# Substitutions in a minibinder for the ribonuclease P protein component

The target was the ribonuclease P protein component from *Corynebacterium*.

Target sequence: MLPSKHRLRSSAAFGLTVKRGRKKGSKSVVVYVYEPHTPPLITTGGPRVGLVVSKGVGNSVVRHNVARTIRAAMRNVLEDPAGVELKETHNIVIRALPHSAQASTREVEKDVRSCLRRILQR

Starting minibinder, the first parent sequence: EEFDYMDENKFLIALAYLIKEELERRGGKSEEDLFALFRRYLMDEDDDDGEYYISKKEFERLWKKFKKIYKKVKNQ

The two are predicted to dock like this:
């Protein structure tokens, strides 16, 4: 269980992250990163992450399993960023693509790390 | 639970309200204006080698569903 500090809490925050964020794709996911001008004053201490799992991924059972896999992958990234410059003010959305139904946690983690590196480099 | 989860319908509804507000701000009126914003928000940014990871089939599925949702949101 990740602490509540990593939760992206509202549909508005999801939408702004998608609308205004930088984004990169990979085989299993698309990753968006947005840094709000005026981050919330109530919570600090880590990037906030939200998930979208499309119905193209599969049925309800498959989608829940994919969400679980993505959460595990992103937890690994948060615990060991490995040179990716994640900021406490980042809002992150991870959108699962249909291939994610066939992807392991390791593959999703590789894809998330790749997307984050490309988003955060200049 | 660990991360906020948004199902596809809720996600597309959230996008519909954001795109409606943006089009109203820009004065955009056409389906082409709507498509351009939808495409911009859903497709990965690919300025490197011209590859997009979302398939044409998946994008078209989302677009058809989004148009139905947007029509309802617009009429609110």
């Amino acid at each position: 269980m990740l602490p509540s500090k990593h939760r992206l809490r509202s549909s508005a925050a999801f939408g702004l992250t998608v609308k205004r964020g930088r984004k990169k794709g990979s085989k299993s996911v698309v990753v968006y990163v947005y840094e709000p001008h005026t981050p919330p004053l109530i919570t600090t201490g880590g990037p906030r992450v939200g998930l979208v799992v499309s119905k193209g991924v599969g049925n309800s059972v498959v989608r829940h399993n994919v969400a679980r896999t993505i959460r595990a992958a992103m937890r690994n990234v948060l615990e060991d960023p490995a040179g990716v410059e994640l900021k406490e003010t980042h809002n992150i959305v991870i959108r699962a693509l249909p291939h994610s139904a066939q992807a392991s946690t390791r593959e999703v983690e590789k894809d998330v790390r790749s997307c984050l590196r490309r988003i955060l480099q200049r | 639970e660990e991360f906020d989860y948004m199902d596809e319908n809720k996600f597309l509804i959230a996008l519909a309200y954001l795109i409606k507000e943006e089009l109203e701000r820009r004065g955009g009126k056409s389906e082409e204006d709507l498509f351009a914003l939808f495409r911009r928000y859903l497709m990965d940014e690919d300025d490197d080698d011209g590859e997009y990871y979302i398939s044409k089939k998946e994008f078209e599925r989302l677009w058809k569903k989004f148009k139905k949702i947007y029509k309802k949101v617009k009429n609110q």

All structures and effects described here were computed from models of the interface; none was measured in the laboratory.

## 1. Positions 1, 22 and 45

The first mutant combined E to K at position 1, E to L at position 22 and E to D at position 45. In the parent sequence, E1 lay in the N-terminal loop and made only slight contact with target R71. E22, on helix 1, packed against target K19 and formed a salt bridge with it. E45, in a loop, had no lasting contact.

Once these substitutions were introduced, the binder became a much weaker one by prediction, and the parent sequence was kept. The model found no reliable placement for the mutant, so its new contacts could not be read. Swapping the acid at 22 for a nonpolar side chain removed the charge partner of K19, which may have contributed.

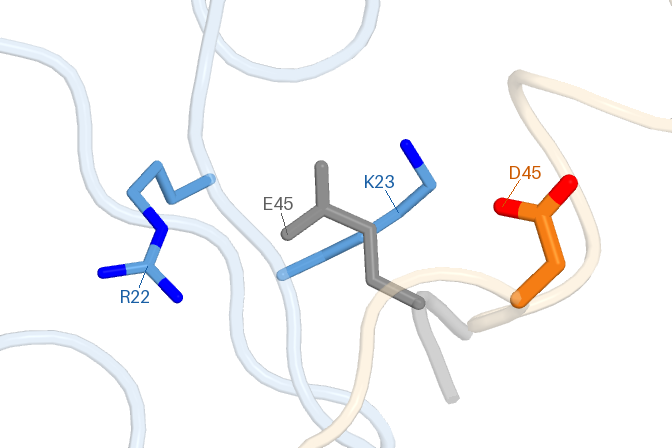
Close-up of E to D at position 45, with the variant laid onto the earlier design's pose: old side chain gray, new one orange, and target residues R22 and K23 blue. The close-ups each come from a single predicted structure, whose polar contacts are dashed; some don't hold up in repeat predictions, and the text doesn't count them.

## 2. Positions 3, 4 and 42

The substitutions were F to H at position 3, D to W at position 4 and L to Q at position 42. F3, in the N-terminal loop, packed against target V49, R71, M74 and L78, and its backbone hydrogen-bonded to R71. Its neighbor D4 packed against target F14 and shared a backbone-to-backbone hydrogen bond with L51. L42, on helix 2, packed against target R95 and hydrogen-bonded to it through its backbone.

Logged as a set, these changes greatly worsened the predicted affinity for the target, and the parent sequence stayed in place. Again no dependable pose emerged. The large W in place of a small D may have been hard to accommodate, but the three effects cannot be separated.

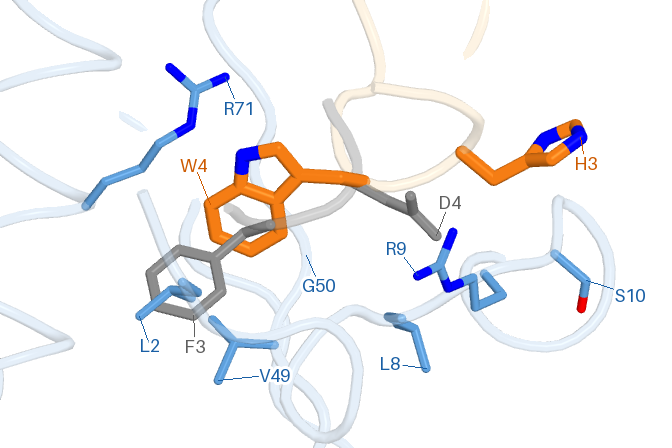
Close-up of D to W at position 4 and F to H at position 3, with target residues L2, L8, R9, S10, V49, G50 and R71.

## 3. Positions 14 and 18

Two helix 1 substitutions were made together: A to M at position 14 and L to I at position 18. A14 packed against target S11, and L18 against target G15.

Versus the parent sequence, this mutant was predicted to bind far better, and it became the new parent sequence. M14 now packed against target F14, G15 and V18, while I18 touched G15 and K19. Elsewhere, binder D4 gained packing on target R7 and a salt bridge with R71, and R61 gained a hydrogen bond to S54. In exchange, E2 lost its salt bridge with R75, and F3 lost its packing on V49 and its backbone hydrogen bond to R71. The longer nonpolar side chain at 14 probably covered more of the target's nonpolar surface, though the share due to I18 is unknown.

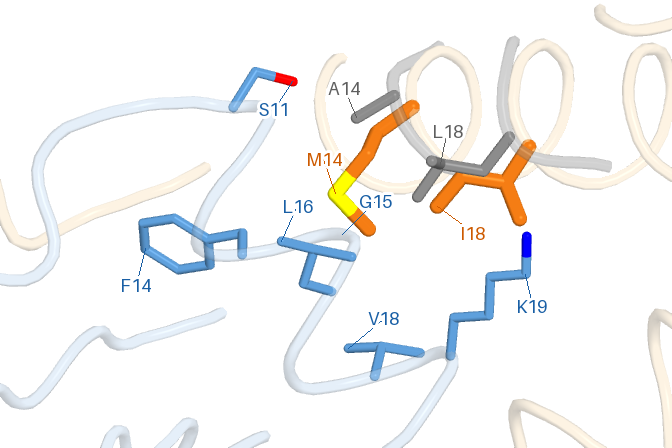
Close-up of L to I at position 18 and A to M at position 14, with target residues S11, F14, G15, L16, V18 and K19.

## 4. Positions 40 and 61

This mutant carried R to G at position 40 and R to H at position 61. R40, on helix 2, hydrogen-bonded to target K23 through its backbone. R61, on helix 3, hydrogen-bonded to target S54.

For this variant, the predicted affinity showed a plain loss, and the parent sequence was retained. G40 kept the backbone hydrogen bond, as a backbone contact can survive a change of side chain. H61 only grazed target K55 and G56, and binder E8 gained packing on S54. The missing hydrogen bond from position 61 is a possible reason.

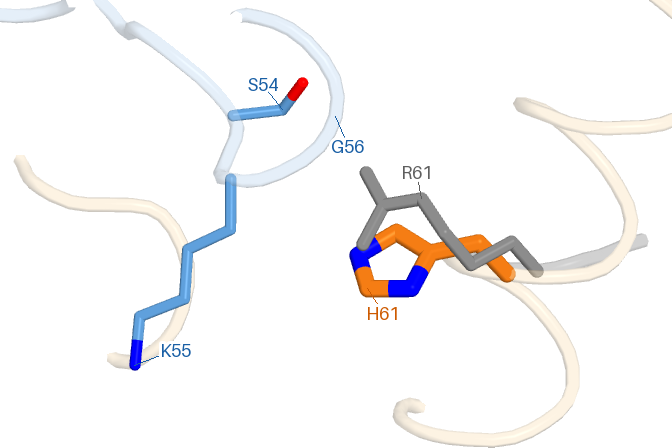
Close-up of R to H at position 61, with target residues S54, K55 and G56.

## 5. Positions 9, 41 and 58

Here N to E at position 9, Y to D at position 41 and E to I at position 58 were combined. N9, on helix 1, lightly touched target K55. Y41, on helix 2, packed against target V18 and K19 and made a backbone hydrogen bond to Y32. E58, on helix 3, hydrogen-bonded to target S54 and packed against P98.

The mutant was classed as strongly affinity-reducing by the predictions, so the parent sequence did not change. The binder's position could not be modelled with confidence. A small, charged D cannot supply the aromatic surface that Y41 laid against V18, which may be part of the explanation.

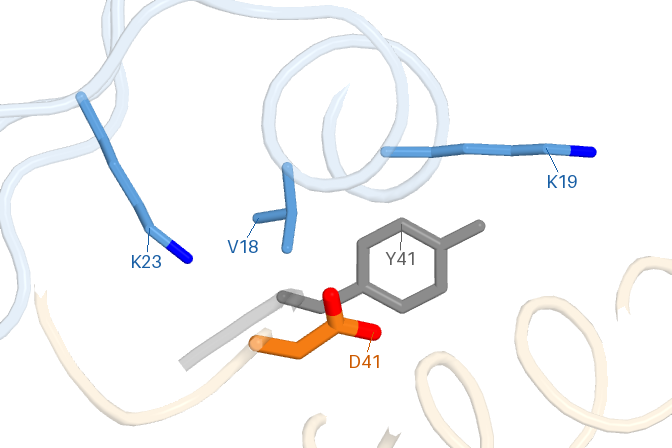
Close-up of Y to D at position 41, with target residues V18, K19 and K23.

## 6. Positions 41 and 53

Two tyrosines were replaced by tryptophan: Y to W at position 41 and Y to W at position 53. Y41 packed against target V18 and K19, with its backbone hydrogen-bonded to Y32. Y53, in the loop before helix 3, packed against target G25 and S26.

Upon these substitutions, the complex with the target was predicted to form less readily, and the parent sequence was kept. Yet W41 held every earlier contact and added a side-chain hydrogen bond to the backbone of K19. W53 shifted to target K24, G25 and V30, and binder E21 gained a salt bridge with K19. The contacts do not explain the loss.

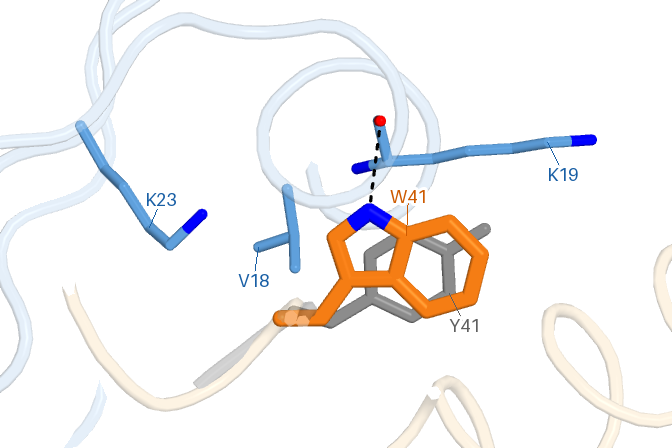
Close-up of Y to W at position 41, with target residues V18, K19 and K23.

## 7. Positions 5, 14 and 15

The mutant contained Y to W at position 5, M to V at position 14 and L to W at position 15. Y5, in the N-terminal loop, packed against target V53 and A67. M14, on helix 1, packed against target F14, G15 and V18, and its neighbor L15 just reached V18.

With these substitutions the binder became, by prediction, a much weaker binder, and the parent sequence stood. No trustworthy pose was obtained. V is shorter than M and would be expected to cover less of the target's nonpolar surface, but the two tryptophans may have mattered as much.

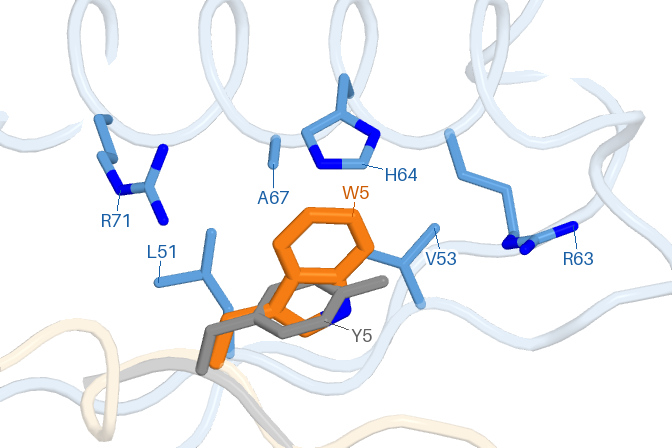
Close-up of Y to W at position 5, with target residues L51, V53, R63, H64, A67 and R71.

## 8. Positions 3, 5 and 61

F to Y at position 3, Y to R at position 5 and R to Y at position 61 were introduced together. F3 packed against target R9, Y5 against target V53 and A67, and R61 hydrogen-bonded to target S54.

Logged together, they left the predicted affinity for the target much worse, and the parent sequence remained. R5 packed against target L51 but came close to R63, which carries the same charge. Y3 had weak contact with L8, R9 and F14, and Y61 with K55 and G56, while binder E8 gained packing on S54. Like charges at R5 and R63 probably disfavored the complex.

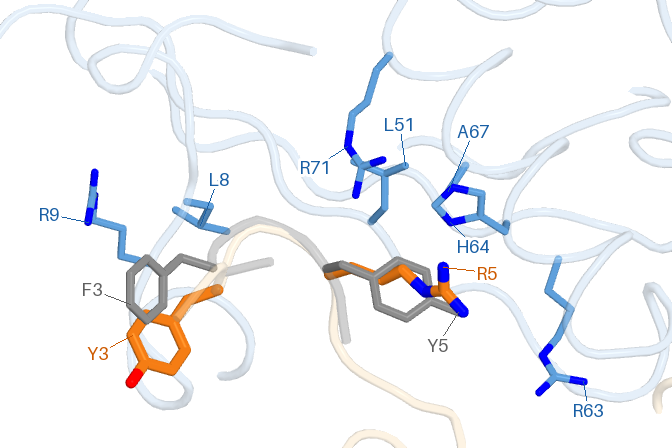
Close-up of Y to R at position 5 and F to Y at position 3, with target residues L8, R9, L51, R63, H64, A67 and R71.

## 9. Positions 8, 11 and 41

The three substitutions were E to L at position 8, F to L at position 11 and Y to H at position 41. E8, on helix 1, packed against target K55, and its side chain hydrogen-bonded to the K55 backbone. F11, one turn further on, packed against target V52 and R95. Y41 packed against target V18 and K19 and made its backbone hydrogen bond to Y32.

Versus the parent sequence, the mutant was predicted to bind far worse, and it was not carried forward. The model did not yield a credible pose. L at 8 cannot make the hydrogen bond that E8 made, a likely but not isolated cost.

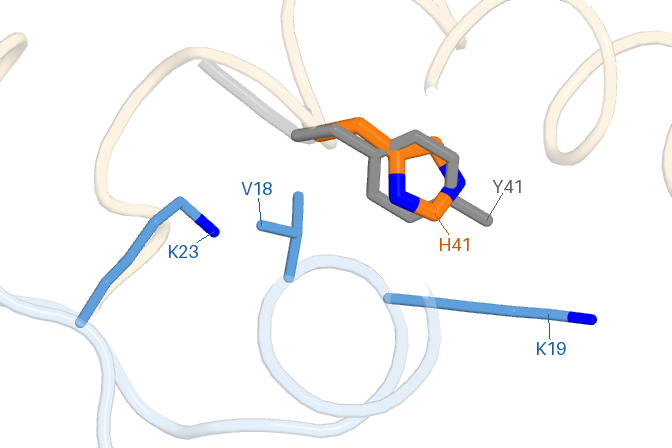
Close-up of Y to H at position 41, with the variant laid onto the earlier design's pose and target residues V18, K19 and K23.

## 10. Positions 2, 4 and 34

This mutant had E to P at position 2, D to H at position 4 and L to I at position 34. E2 and L34, in the N-terminal loop and on helix 2, had no steady contact with the target. D4 packed against target R7, formed a salt bridge with R71 and shared a backbone-to-backbone hydrogen bond with L51.

The predicted affinity of this variant was at parity, and the parent sequence was retained. H4 lost the salt bridge but packed against target F14, and its backbone hydrogen-bonded to both V49 and L51. Binder F3 gained packing on V49, R71 and M74. These gains may have offset the lost charge pair.

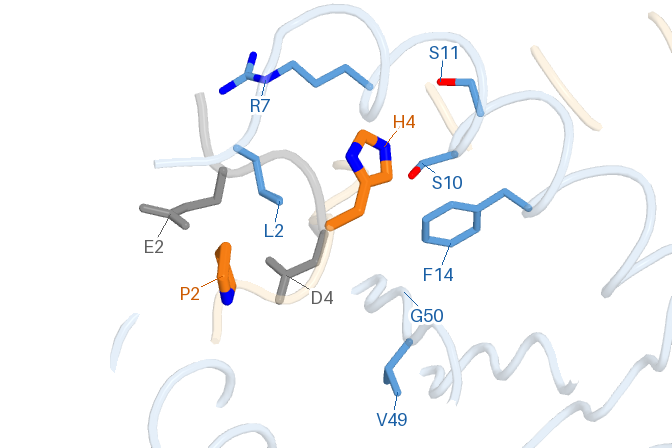
Close-up of D to H at position 4 and E to P at position 2, with target residues L2, R7, S10, S11, F14, V49 and G50.

## 11. Positions 17, 35 and 50

Y to K at position 17, F to K at position 35 and G to H at position 50 were combined. These residues, on helix 1, on helix 2 and in a loop, had no steady contact with the target.

The predictions classed the mutant as affinity-neutral, and the parent sequence was kept. None of the new side chains gained a steady contact. Binder D44 shifted its packing from target K24 to K23, and Y53 lost its packing on S26. The small effect fits positions away from the interface.

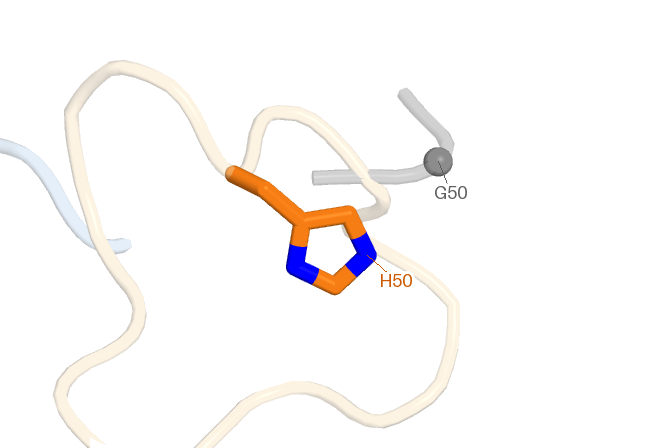
Close-up of G to H at position 50, with the old binder laid onto the new pose and no target residue close enough to be drawn.

## 12. Positions 41 and 44

The pair was Y to F at position 41 and D to L at position 44. Y41 packed against target V18 and K19, with a backbone hydrogen bond to Y32. D44, in the loop after helix 2, packed against target K24 and formed a salt bridge with it.

Upon these changes, the complex with the target was predicted to form less readily, and the parent sequence stayed. F41 kept all the listed contacts of Y41, whereas L44 had none that lasted. Losing an acid beside the basic K24 is the likelier reason, although the missing hydroxyl at 41 cannot be excluded.

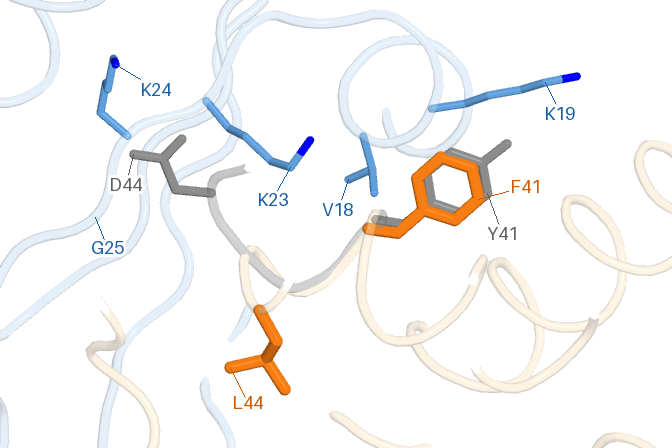
Close-up of Y to F at position 41 and D to L at position 44, with target residues V18, K19, K23, K24 and G25.

## 13. Positions 8 and 58

Two acids were replaced: E to K at position 8 and E to S at position 58. E8 packed against target K55 and hydrogen-bonded to its backbone. E58 hydrogen-bonded to target S54 and packed against P98.

Once both were introduced, the binder became a much weaker one in the predictions, and the parent sequence did not change. The modelled pose was too uncertain to interpret. K at 8 would bring a positive charge toward the positive K55, a plausible source of repulsion.

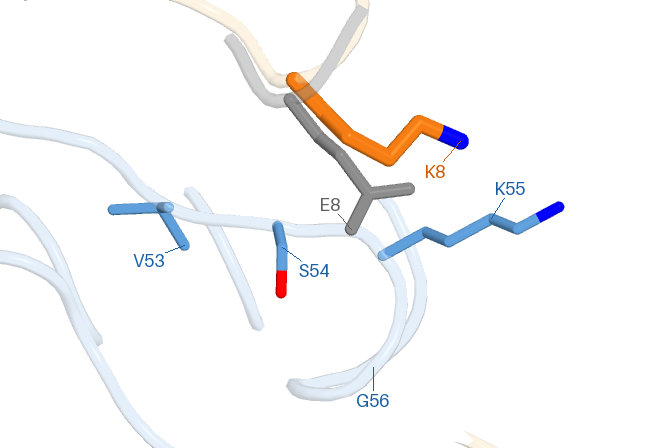
Close-up of E to K at position 8, with target residues V53, S54, K55 and G56.

## 14. Positions 3, 42 and 46

The mutant combined F to D at position 3, L to V at position 42 and D to E at position 46. F3 packed against target R9. L42 hydrogen-bonded to target R95 through its backbone, and D46, in a loop, formed a salt bridge with target K24.

Logged as a set, these substitutions improved the predicted affinity for the target, and the mutant became the new parent sequence. D3 lay in light contact with target R7, L8, R9 and F14. V42 kept the backbone hydrogen bond, while E46 lost the salt bridge. Binder D44 moved from K24 to pack against target G25 and V30. An acid at 3 probably suits the nearby arginines, but its share of the gain was not isolated.

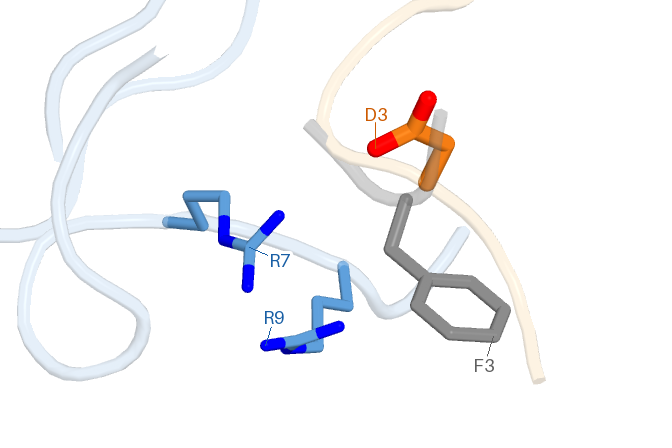
Close-up of F to D at position 3, with target residues R7 and R9.

## 15. Positions 4 and 49

D to G at position 4 was paired with D to N at position 49. D4 packed against target R7, formed a salt bridge with R71 and shared a backbone-to-backbone hydrogen bond with L51. D49, in a loop, had no steady contact.

Versus the parent sequence, this mutant was predicted to bind about equally well, and it was not carried forward. G4 lost the side-chain contacts, but its backbone hydrogen-bonded to target L8 and L51. N49 remained without steady contact. The retained backbone pairing may account for much of the tolerance.

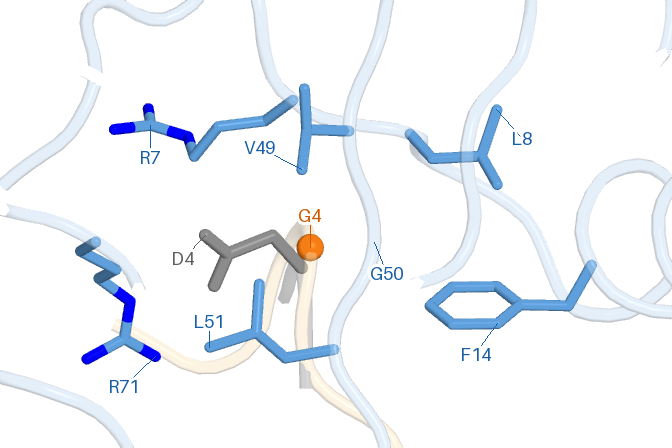
Close-up of D to G at position 4, with target residues R7, L8, F14, V49, G50, L51 and R71.

## 16. Positions 1 and 47

The substitutions were E to P at position 1 and D to N at position 47. Both residues lay in loops, without steady contact with the target.

For this variant, predicted affinity was at parity, and the parent sequence was kept. Neither P1 nor N47 gained a lasting contact, which fits the lack of effect.

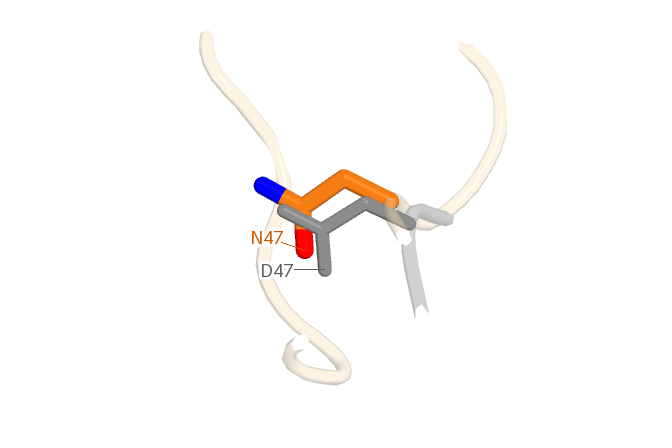
Close-up of D to N at position 47, with no target residue close enough to be drawn.

## 17. Positions 1, 2 and 49

Here E to P at position 1, E to P at position 2 and D to N at position 49 were combined. None of the three original residues had steady contact with the target.

The mutant was classed as affinity-neutral by prediction, and the parent sequence remained. P2 packed against target R71, while P1 and N49 stayed free of steady contact. One added contact near the end of the chain evidently made little difference in the model.

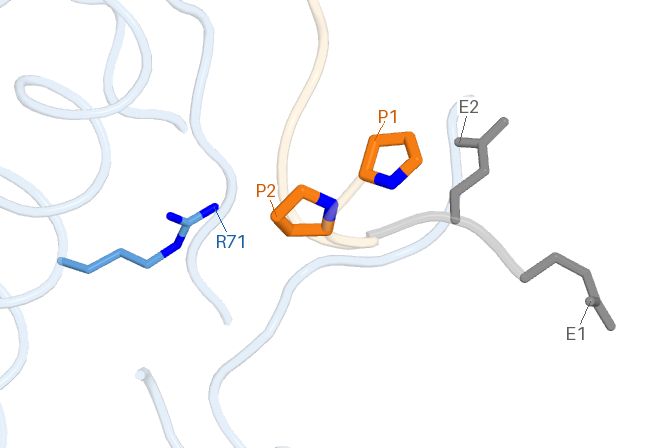
Close-up of E to P at positions 2 and 1, with the old binder laid onto the new pose and target residue R71.

## 18. Positions 5, 22 and 58

This mutant carried Y to W at position 5, E to R at position 22 and E to V at position 58. Y5 packed against target V53 and A67, E22 lightly touched target K19, and E58 hydrogen-bonded to target S54 and packed against P98.

Upon these substitutions, the complex was predicted to form far less readily, and the parent sequence was retained. W5 packed against target V53, R63, H64 and A67, so it gained contacts. R22 had no steady contact, and V58 kept only the packing on P98. Binder E8 lost its packing on K55, and D44 its packing on V30. The nonpolar V58 could not replace the hydrogen bond to S54, one likely contributor.

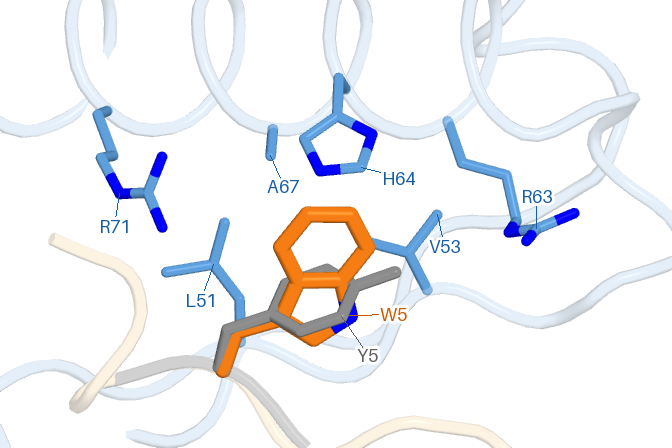
Close-up of Y to W at position 5, with target residues L51, V53, R63, H64, A67 and R71.

## The final design

The best design overall was the mutant from section 14, which carried A14M, L18I, F3D, L42V and D46E relative to the start. It was predicted to bind far better than the starting minibinder, with a confidently modelled interface.

Final minibinder: EEDDYMDENKFLIMLAYIIKEELERRGGKSEEDLFALFRRYVMDEEDDDGEYYISKKEFERLWKKFKKIYKKVKNQ

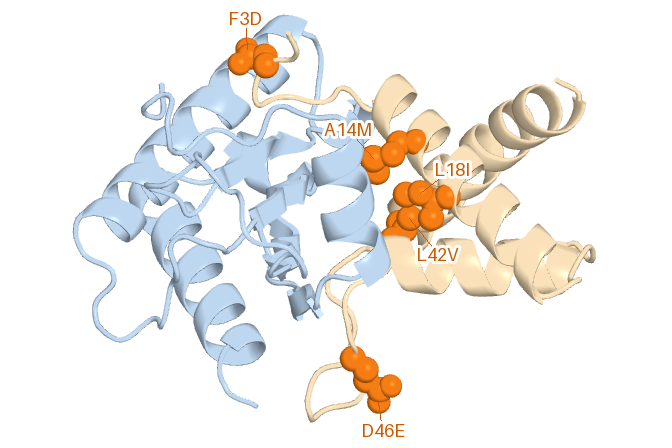
The whole final complex, with the target pale blue, the binder pale orange and the side chains that differ from the start shown as orange spheres.

## What this target wants from a binder

The predictions favor a nonpolar face on helix 1. M14 and I18 covered target F14, G15, V18 and K19, and arrived together with the largest gain. F11 packed beside them on V18, V52 and R95; its only replacement, L, was in a set that failed.

They also favor tyrosine at 5 and 41. Y5 packed on target V53 and A67, and every set that replaced it with W or R fared far worse. Every tested change of Y41 (D, W, H or F) accompanied a loss, even where its contacts survived, so contacts alone do not explain this preference.

Around this nonpolar core the target is rich in lysine and arginine, and acids suit several positions. E8 and E58 held target K55 and S54, and all sets that replaced either one did much worse. D44 is best left acidic, and D at 3 came with a gain, though neither effect was isolated. Position 4 was more forgiving: H and G were tolerated while the backbone bond to L51 remained, whereas W was part of a failed set.

What the predictions advise against is added positive charge near target K55 or R63, and loss of the acid at 22 near K19, though always with the caveat that other substitutions were present. Positions 17, 34, 35, 47, 49 and 50 had no steady contact and tolerated the changes tried, as did 1 and 2 when changed to P. They offer room to adjust other properties, but little predicted affinity.